# Side-chain replacements in a minibinder against a Chloroflexota bacterium thioredoxin family protein

Target sequence: MRVELLWSAGCPHAREARALVDEVARALRLSPRVAEIAVEDEAAGRRLCFPGSPTIRVDGVDVEPGWEPCSDCTPRCRVYSTPAGLSGLPERGWVERALRSAAP

Starting binder sequence: QSKISKEAIEEIEEKFKDASERLQKKAKSIIEEIKKRGKISLKEKEELLKLILSAYEEKGKHPSKEEVEELFEFFNKQ

Computed backbone of the complex, before any changes:
Amino acid sequence: MRVELLWSAGCPHAREARALVDEVARALRLSPRVAEIAVEDEAAGRRLCFPGSPTIRVDGVDVEPGWEPCSDCTPRCRVYSTPAGLSGLPERGWVERALRSAAP
Amino acid sequence: QSKISKEAIEEIEEKFKDASERLQKKAKSIIEEIKKRGKISLKEKEELLKLILSAYEEKGKHPSKEEVEELFEFFNKQ
Repeated sequence: MRVELLWSAGCPHAREARALVDEVARALRLSPRVAEIAVEDEAAGRRLCFPGSPTIRVDGVDVEPGWEPCSDCTPRCRVYSTPAGLSGLPERGWVERALRSAAP
Repeated sequence: QSKISKEAIEEIEEKFKDASERLQKKAKSIIEEIKKRGKISLKEKEELLKLILSAYEEKGKHPSKEEVEELFEFFNKQ
């Protein structure tokens, strides 16, 4: 399976997002191929359908449940609406579900 | 939705003082609806936070880790 971590320099959560992927993968005994993709400008953001930093995709699918393509795909911090409130990171359980679903 | 104080609204407005006219206009539209109700919804918190983060990007500046954490914490307290 392939995991993409999309990030921009304007958001400090990229390392935490990578750590989250690594922790969940280890707990599931999975070895995903992780690609870290820097989104440097609006053109790259539009091309990658980037809703903000960080974004985690598993086999091209965003980990946020019910995610739809953004209409304003600009390289800024992403805001996740979670049951516990607003967060700069996706829920661990979303990452876990995505990795489990992609595992053989 | 929760009640929001006049002081909290003023703090939000201060975040846009140096933003472009485009972002100020968008924020003003949302803030005026909040003032009418005296309450802020989760969606309005999300939209205003996105606009504040966009204001940093417009200036070519990155908020510090502390600033980002404070922004999320501020909106989550409302």

All structures and outcomes below are model-based predictions, and none was tested experimentally.

## Binder helices 3 and 4

The first candidate introduced p.Glu46Asp and p.Glu57Lys into helix 3 of the starting binder, the initial template. Glu46 had contacted target Val79 and hydrogen-bonded to target Ser81, while Glu57 lay against target Arg76. With this pair, engagement was predicted to be impaired. Lys57 formed a salt bridge with target Glu42, but the shorter Asp46 lost target Val79, which may have outweighed it.

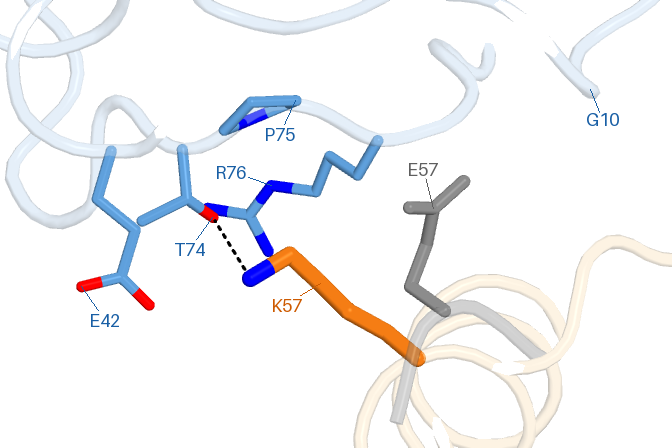
Replacement p.Glu57Lys with target Glu42, Thr74, Pro75 and Arg76; close-ups show the old side chain in gray, the new one in orange and target residues in blue. These views use one predicted model apiece and draw its polar contacts as dashes; the text follows the consensus of the predictions, so the two can differ.

The next candidate combined p.Leu49Ile, p.Glu57Asn and p.Phe72Ile. Leu49 had touched target Val79, Glu57 target Arg76, and Phe72, in helix 4, target Val79, Leu86, Ser87 and Gly88. The computed verdict was a loss. Asn57 hydrogen-bonded to the target's Thr74 backbone, but Ile72 no longer reached target Gly88, suggesting that it covered this loop less well than a flat ring.

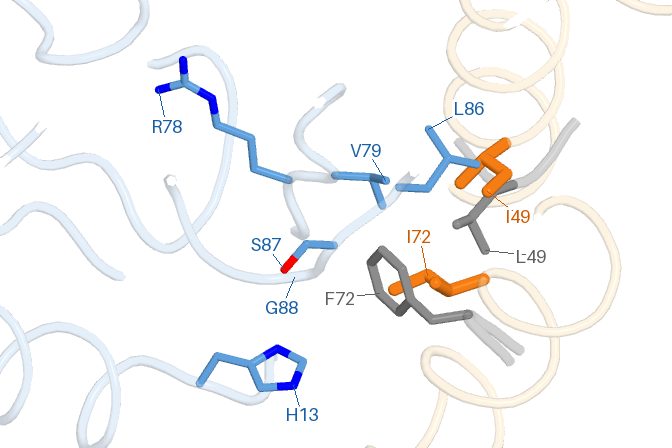
Replacements p.Phe72Ile and p.Leu49Ile with target Val79 and Leu86 to Gly88.

Replacements p.Glu46Asp, p.Glu57Asp and p.Phe75Val altered the glutamates contacting target Val79, Ser81 and Arg76, and a phenylalanine that grazed target Leu86. Compared with the template, they were predicted to reduce affinity. Asp46 exchanged both its partners for target Leu86, and Asp57 scarcely reached target Arg76; the shorter acids probably fit less closely.

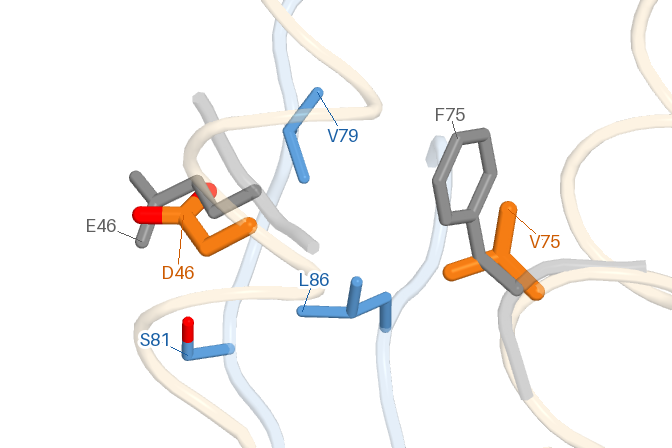
Replacements p.Glu46Asp and p.Phe75Val with target Val79, Ser81 and Leu86.

In the candidate carrying p.Glu46Lys and p.Lys65Arg, Glu46 had contacted target Val79 and Ser81, and helix 4's Lys65 target Pro12. The model expected improved binding, and this became the template. Lys46 kept only target Val79. Arg65 added a hydrogen bond to the target's Pro12 backbone and a salt bridge with target Glu16. Its branched guanidinium group, able to serve both partners, plausibly contributed.

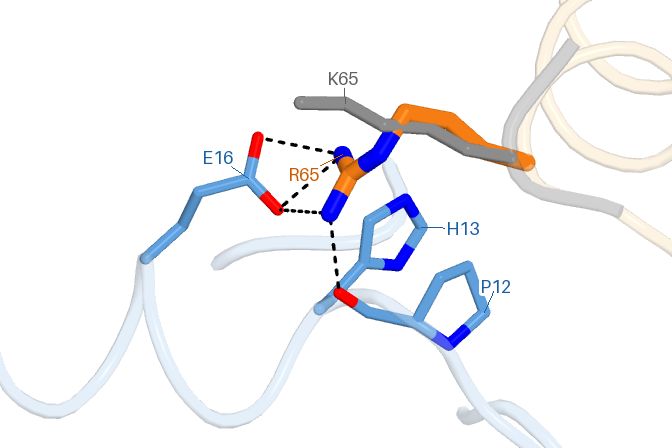
Replacement p.Lys65Arg with target Pro12, His13 and Glu16.

Next came p.His62Arg, p.Pro63Val and p.Phe72Met. In the loop before helix 4, His62 had lain against target Ala9 and Gly10, which Pro63 also brushed; Phe72 spanned target Val79 and Leu86 to Gly88. The swaps left a much weaker predicted binder. Arg62 hydrogen-bonded to the target's Ala9 backbone but gave up its packing, and Met72 lost target Val79. Removing proline may also have loosened the loop.

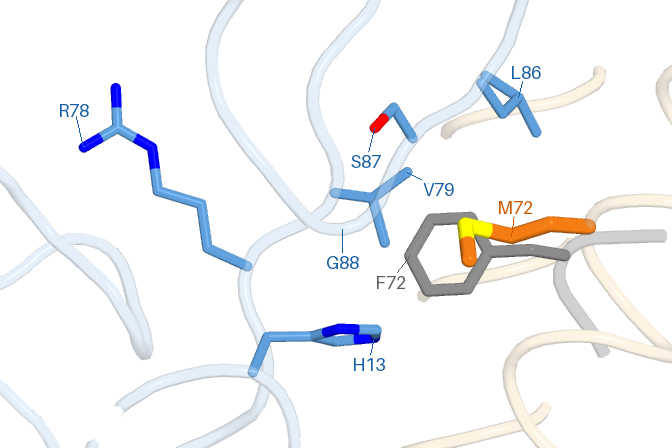
Replacement p.Phe72Met with target Val79 and Leu86 to Gly88.

## The face of helix 3

Replacements p.Lys46Thr and p.Glu57Asp changed residues resting on target Val79 and Pro75, respectively. If the binder took on both, its modelled engagement was impaired. Thr46 kept target Val79 and restored the hydrogen bond to target Ser81, so that bond alone apparently did not ensure a gain. Asp57 almost lost contact, and binder Val68 left target Cys77.

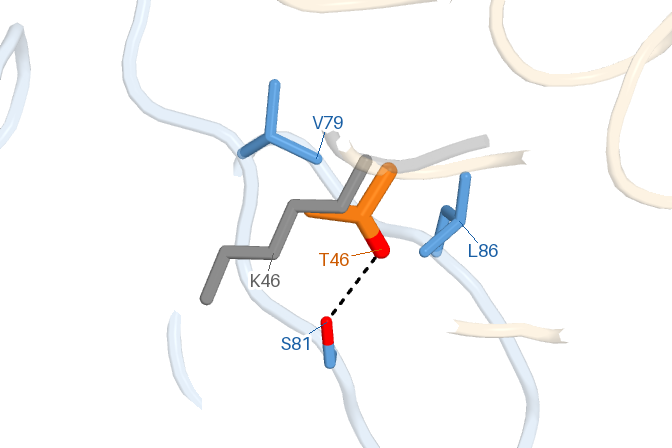
Replacement p.Lys46Thr with target Val79, Ser81 and Leu86.

The pair p.Leu53Ala and p.Glu57Ala trimmed a leucine touching target Arg76 and Cys77 and a glutamate touching target Pro75. The predicted verdict was a large loss. No reliable binding arrangement emerged, so new contacts could not be assigned. Removing hydrophobic bulk at position 53 was a plausible cause.

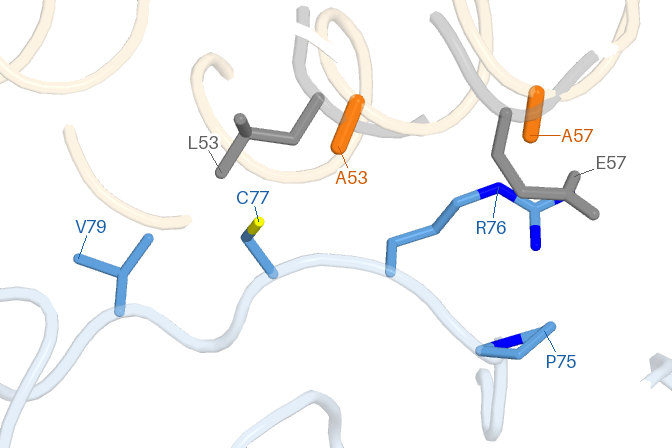
Replacements p.Leu53Ala and p.Glu57Ala with target Pro75, Arg76, Cys77 and Val79.

Another candidate carried p.Lys3Pro, p.Lys39Glu and p.Leu53Phe. Neither loop lysine had held a steady target contact, whereas Leu53 touched target Arg76 and Cys77. The set was predicted to enhance affinity over the template and succeeded it. Phe53 kept both contacts and added target Val79, while the new loop residues stayed off the interface. Wider hydrophobic coverage was the likeliest explanation, although it was not isolated.

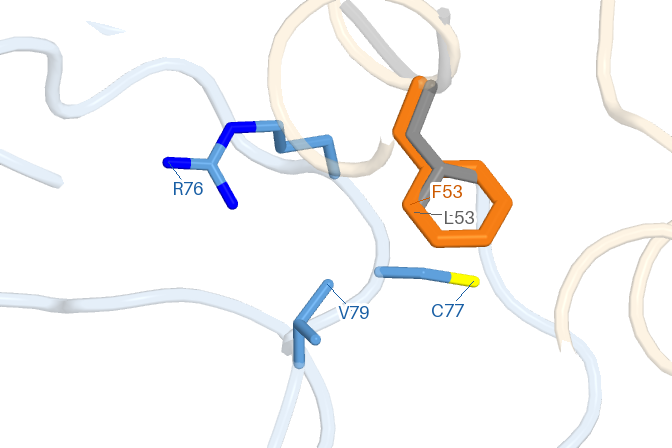
Replacement p.Leu53Phe with target Arg76, Cys77 and Val79.

Replacements p.Lys46His, p.Glu57Ala and p.Lys59Ala followed. Lys46 had touched target Val79, Glu57 target Thr74 and Pro75, and Lys59 nothing consistently. Given these, the model expected improved binding, and all were carried forward. His46 lay against target Val79 and Leu86 and hydrogen-bonded to the target's Val79 backbone and Ser81, probably because imidazole combines a flat surface with polar nitrogens. Ala57 touched target Arg76, and binder Lys50 no longer sat near that like charge.

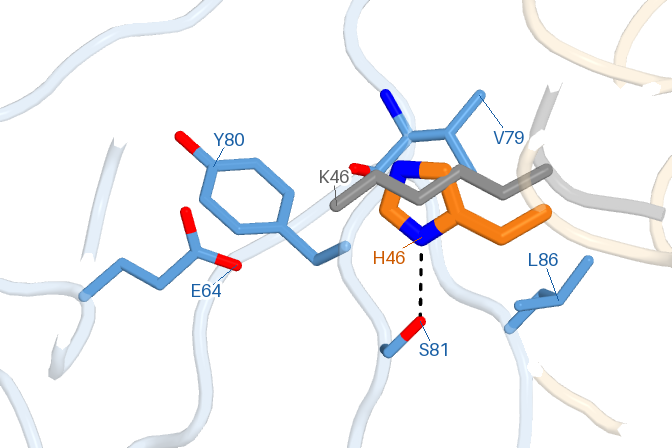
Replacement p.Lys46His with target Val79, Tyr80, Ser81 and Leu86.

## Around the target's Leu86 and Pro12 loops

With p.His62Thr and p.Phe72Gln, the binder gave up rings that had touched target Ala9 and Gly10, and target Val79 and Leu86 to Gly88, respectively. The result was a weaker predicted binder. Thr62 shifted to target Gly10 and Cys11, and Gln72 retained only target Ser87. A polar amide probably suited the greasy valine and leucine poorly.

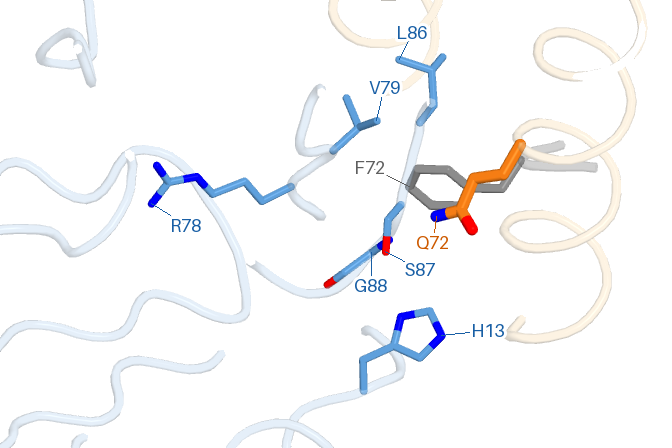
Replacement p.Phe72Gln with target Val79 and Leu86 to Gly88.

The next candidate comprised p.Lys45Gln, p.Ala57Leu and p.Phe72Trp. Lys45 had skimmed target Leu86, Ala57 touched target Arg76, and Phe72 covered target Val79 and Leu86 to Gly88. Engagement was predicted to be greatly impaired. Trp72 kept the same partners, while Leu57 moved to target Thr74 and Pro75. Binder Ser54 lost its hydrogen bond to target Arg76 and binder Lys50 approached that arginine again, suggesting that added bulk disturbed the fit.

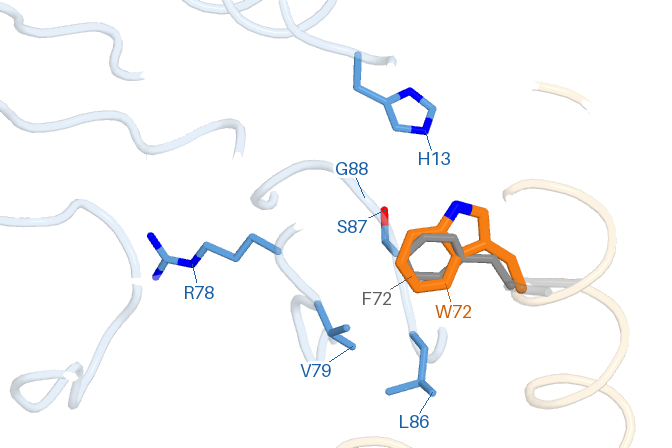
Replacement p.Phe72Trp with target Val79 and Leu86 to Gly88.

Replacements p.His46Trp, p.Pro63Thr and p.Arg65Asn were assessed together. His46 had engaged target Val79, Ser81 and Leu86, Pro63 grazed target Gly10 and Cys77, and Arg65 bonded to target Pro12 and Glu16. The computed verdict was a loss. Thr63 gained hydrogen bonds to the target's Gly10 backbone, but Trp46 lost target Ser81 and the short, neutral Asn65 merely touched target Pro12. The forfeited polar bonds probably outweighed the new ones.

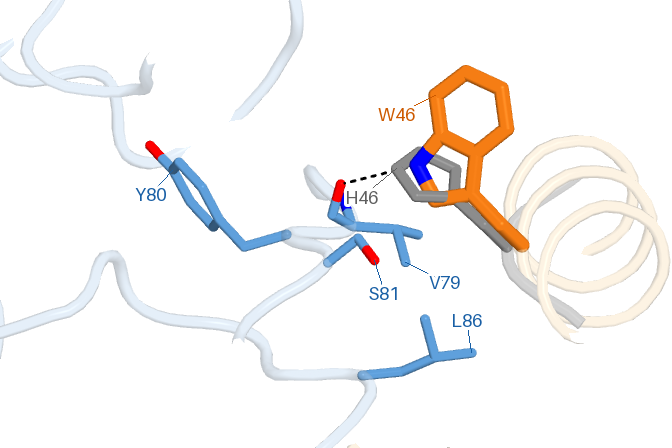
Replacement p.His46Trp with target Val79, Tyr80, Ser81 and Leu86.

The pair p.Leu42Tyr and p.Phe72Tyr changed two residues flanking target Leu86, with Phe72 also touching target Val79, Ser87 and Gly88. Relative to the template, it was predicted to reduce affinity. Both tyrosines made new hydrogen bonds to the target backbone, yet Tyr72 left target Val79 and binder His46 lost its bond to that residue. The cost of burying hydroxyl groups may also have offset the added bonds.

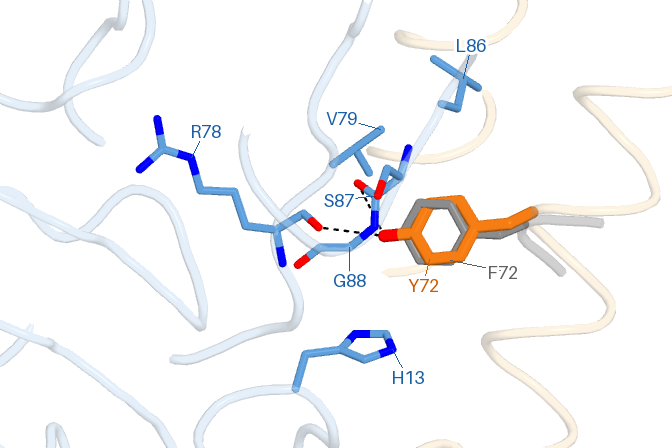
Replacement p.Phe72Tyr with target Arg78, Val79 and Leu86 to Gly88.

Along helix 3, p.Leu42Tyr, p.Leu49Lys and p.Ala57Gln altered residues touching target Leu86, Val79 and Arg76, respectively. The model expected sharply diminished binding and could not place the binder with confidence. A charged lysine against the hydrophobic target Val79 was one plausible cause.

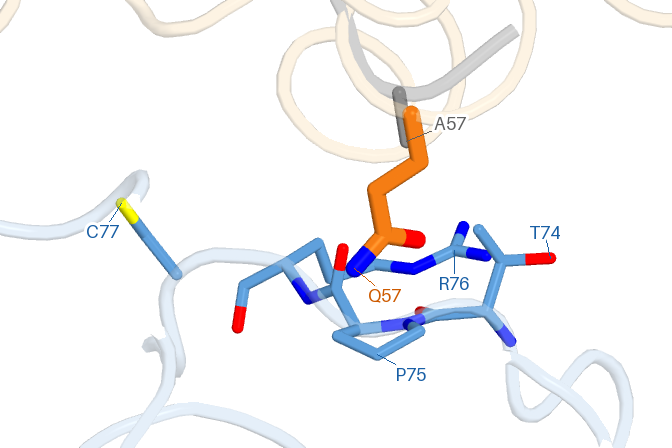
Replacement p.Ala57Gln, with the variant laid onto the template's pose, beside target Thr74 to Cys77.

Next, p.Arg22His was paired with p.Phe72Trp. Arg22, in helix 2, had only brushed target Asp72, while Phe72 covered target Val79 and Leu86 to Gly88. The swaps left a far weaker predicted binder. His22 made no steady contact and Trp72 kept its partners, so the contacts did not explain the drop. Tryptophan's presence in two large losses suggested that it was too bulky here.

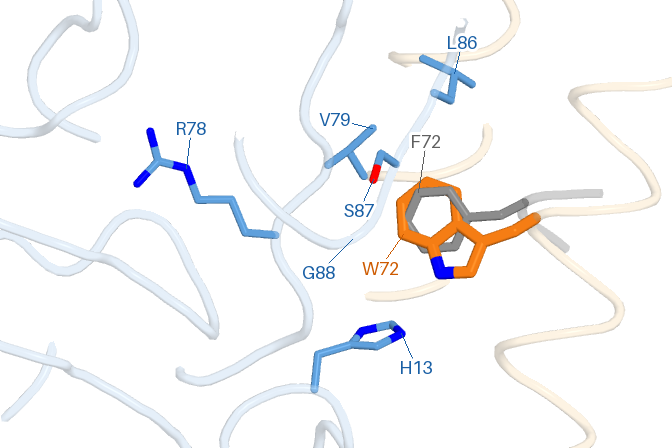
Replacement p.Phe72Trp with target His13, Arg78, Val79 and Leu86 to Gly88.

## Around the target's Cys77 and Val79

Replacements p.Leu49Ile, p.Phe53Gln and p.Phe75Tyr involved Leu49 on target Val79, Phe53 on target Cys77 and Val79, and Phe75 at the edge of target Leu86. With them, engagement was predicted to be severely impaired. Ile49 and Tyr75 behaved like their predecessors. Gln53 hydrogen-bonded to the target's Cys77 backbone but lost target Val79, as did binder Lys50, probably leaving that hydrophobic patch poorly covered.

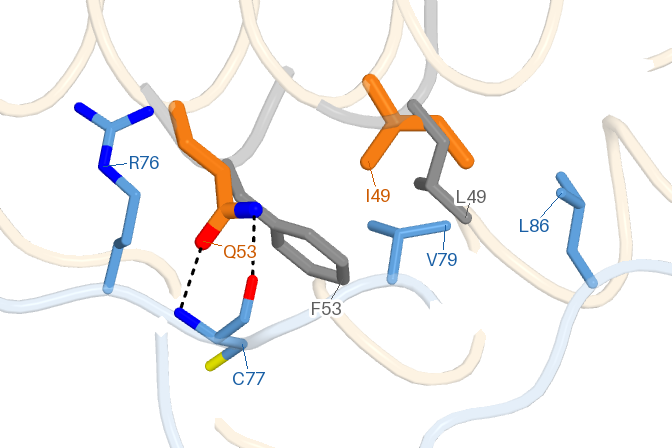
Replacements p.Phe53Gln and p.Leu49Ile with target Arg76, Cys77, Val79 and Leu86.

Another candidate joined p.Leu49Ile, p.His62Met and p.Arg65Leu. Leu49 had touched target Val79, His62 target Ala9 and Gly10, and Arg65 target Pro12 and Glu16. The modelled verdict was a loss. Ile49 added target Leu86, and Met62 traded target Ala9 for Arg76. Leu65 lay against target Pro12 and His13 but could form neither of arginine's polar bonds, which the extra packing apparently did not replace.

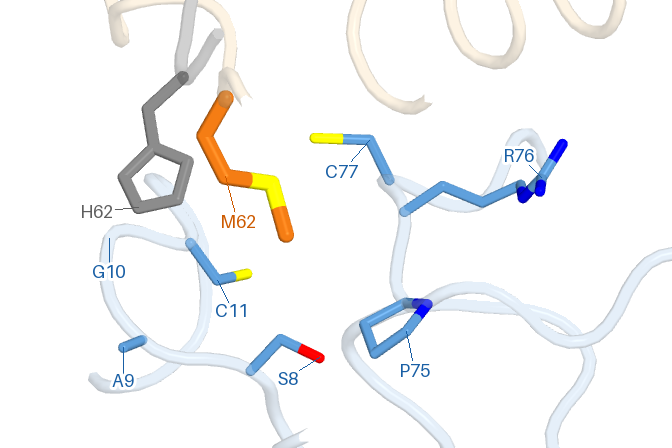
Replacement p.His62Met with target Ala9, Gly10 and Arg76.

The set p.Phe53Ile, p.Ala57Pro and p.Val68Ala changed Phe53 on target Cys77 and Val79, Ala57 on target Arg76, and Val68 on target Pro12. Compared with the template, it was predicted to reduce affinity greatly. Ile53 kept only target Cys77, Pro57 and Ala68 made marginal contact, and binder Phe72 left target Val79. Thinner packing probably contributed, and proline may have distorted helix 3.

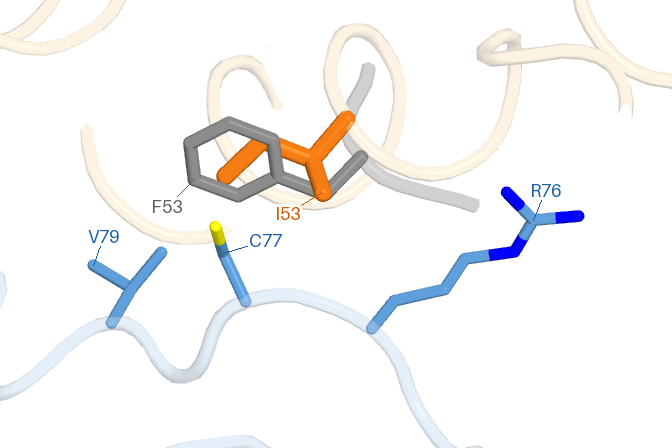
Replacement p.Phe53Ile with target Arg76, Cys77 and Val79.

Replacements p.Phe53Val, p.Phe72Val and p.Asn76His altered both rings on target Val79 and an asparagine hydrogen-bonded to the target's Leu86 backbone. Given these, the model expected greatly diminished binding and found no dependable arrangement of the complex. The valines were probably too small to cover the surface that the rings had occupied.

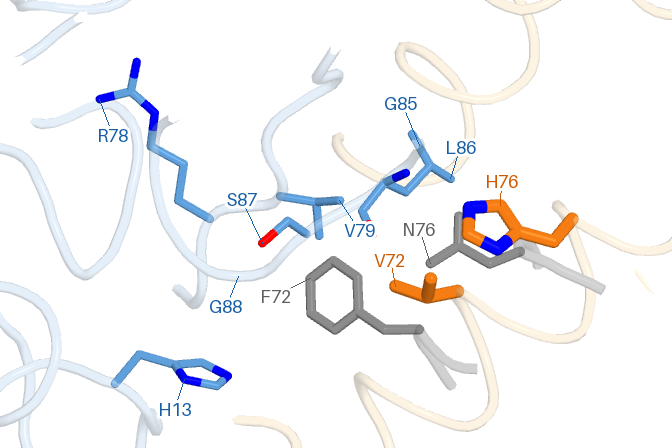
Replacements p.Phe72Val and p.Asn76His with target Val79 and Gly85 to Gly88.

## The interface as a whole

The best design was the last template, which differed from the start by p.Lys3Pro, p.Lys39Glu, p.Glu46His, p.Leu53Phe, p.Glu57Ala, p.Lys59Ala and p.Lys65Arg. It was predicted to bind far better than the starting binder, with a confidently modelled interface.

Final binder sequence: QSPISKEAIEEIEEKFKDASERLQKKAKSIIEEIKKRGEISLKEKHELLKLIFSAYAEAGKHPSREEVEELFEFFNKQ

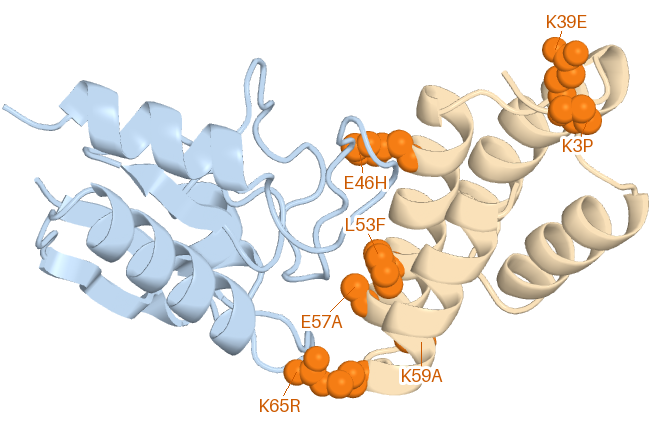
The final complex, with the target in pale blue, the binder in pale orange and side chains that differ from the start as orange spheres.

The predictions favored hydrophobic coverage of target Cys77, Val79 and Leu86 by binder Leu42, Leu49, Phe53 and Phe72. Every candidate that altered Phe72 fared worse, as did every one that removed Phe53, although other replacements always accompanied these changes.

Around this core, the predictions favored side chains that both packed and hydrogen-bonded: binder His46 at target Val79 and Ser81, binder Asn76 at target Leu86, and binder Arg65 at target Pro12, with its salt bridge to target Glu16. Binder His62 and Val68 covered the target's Ala9 to Pro12 loop. Beside target Arg76, a small alanine at binder position 57 and a hydrogen bond from binder Ser54 sufficed.

The predictions argued against small or polar residues at binder positions 53 and 72, tryptophan at 72, charge at 49, proline within helix 3, and new hydrogen bonds gained at the expense of packing on target Val79.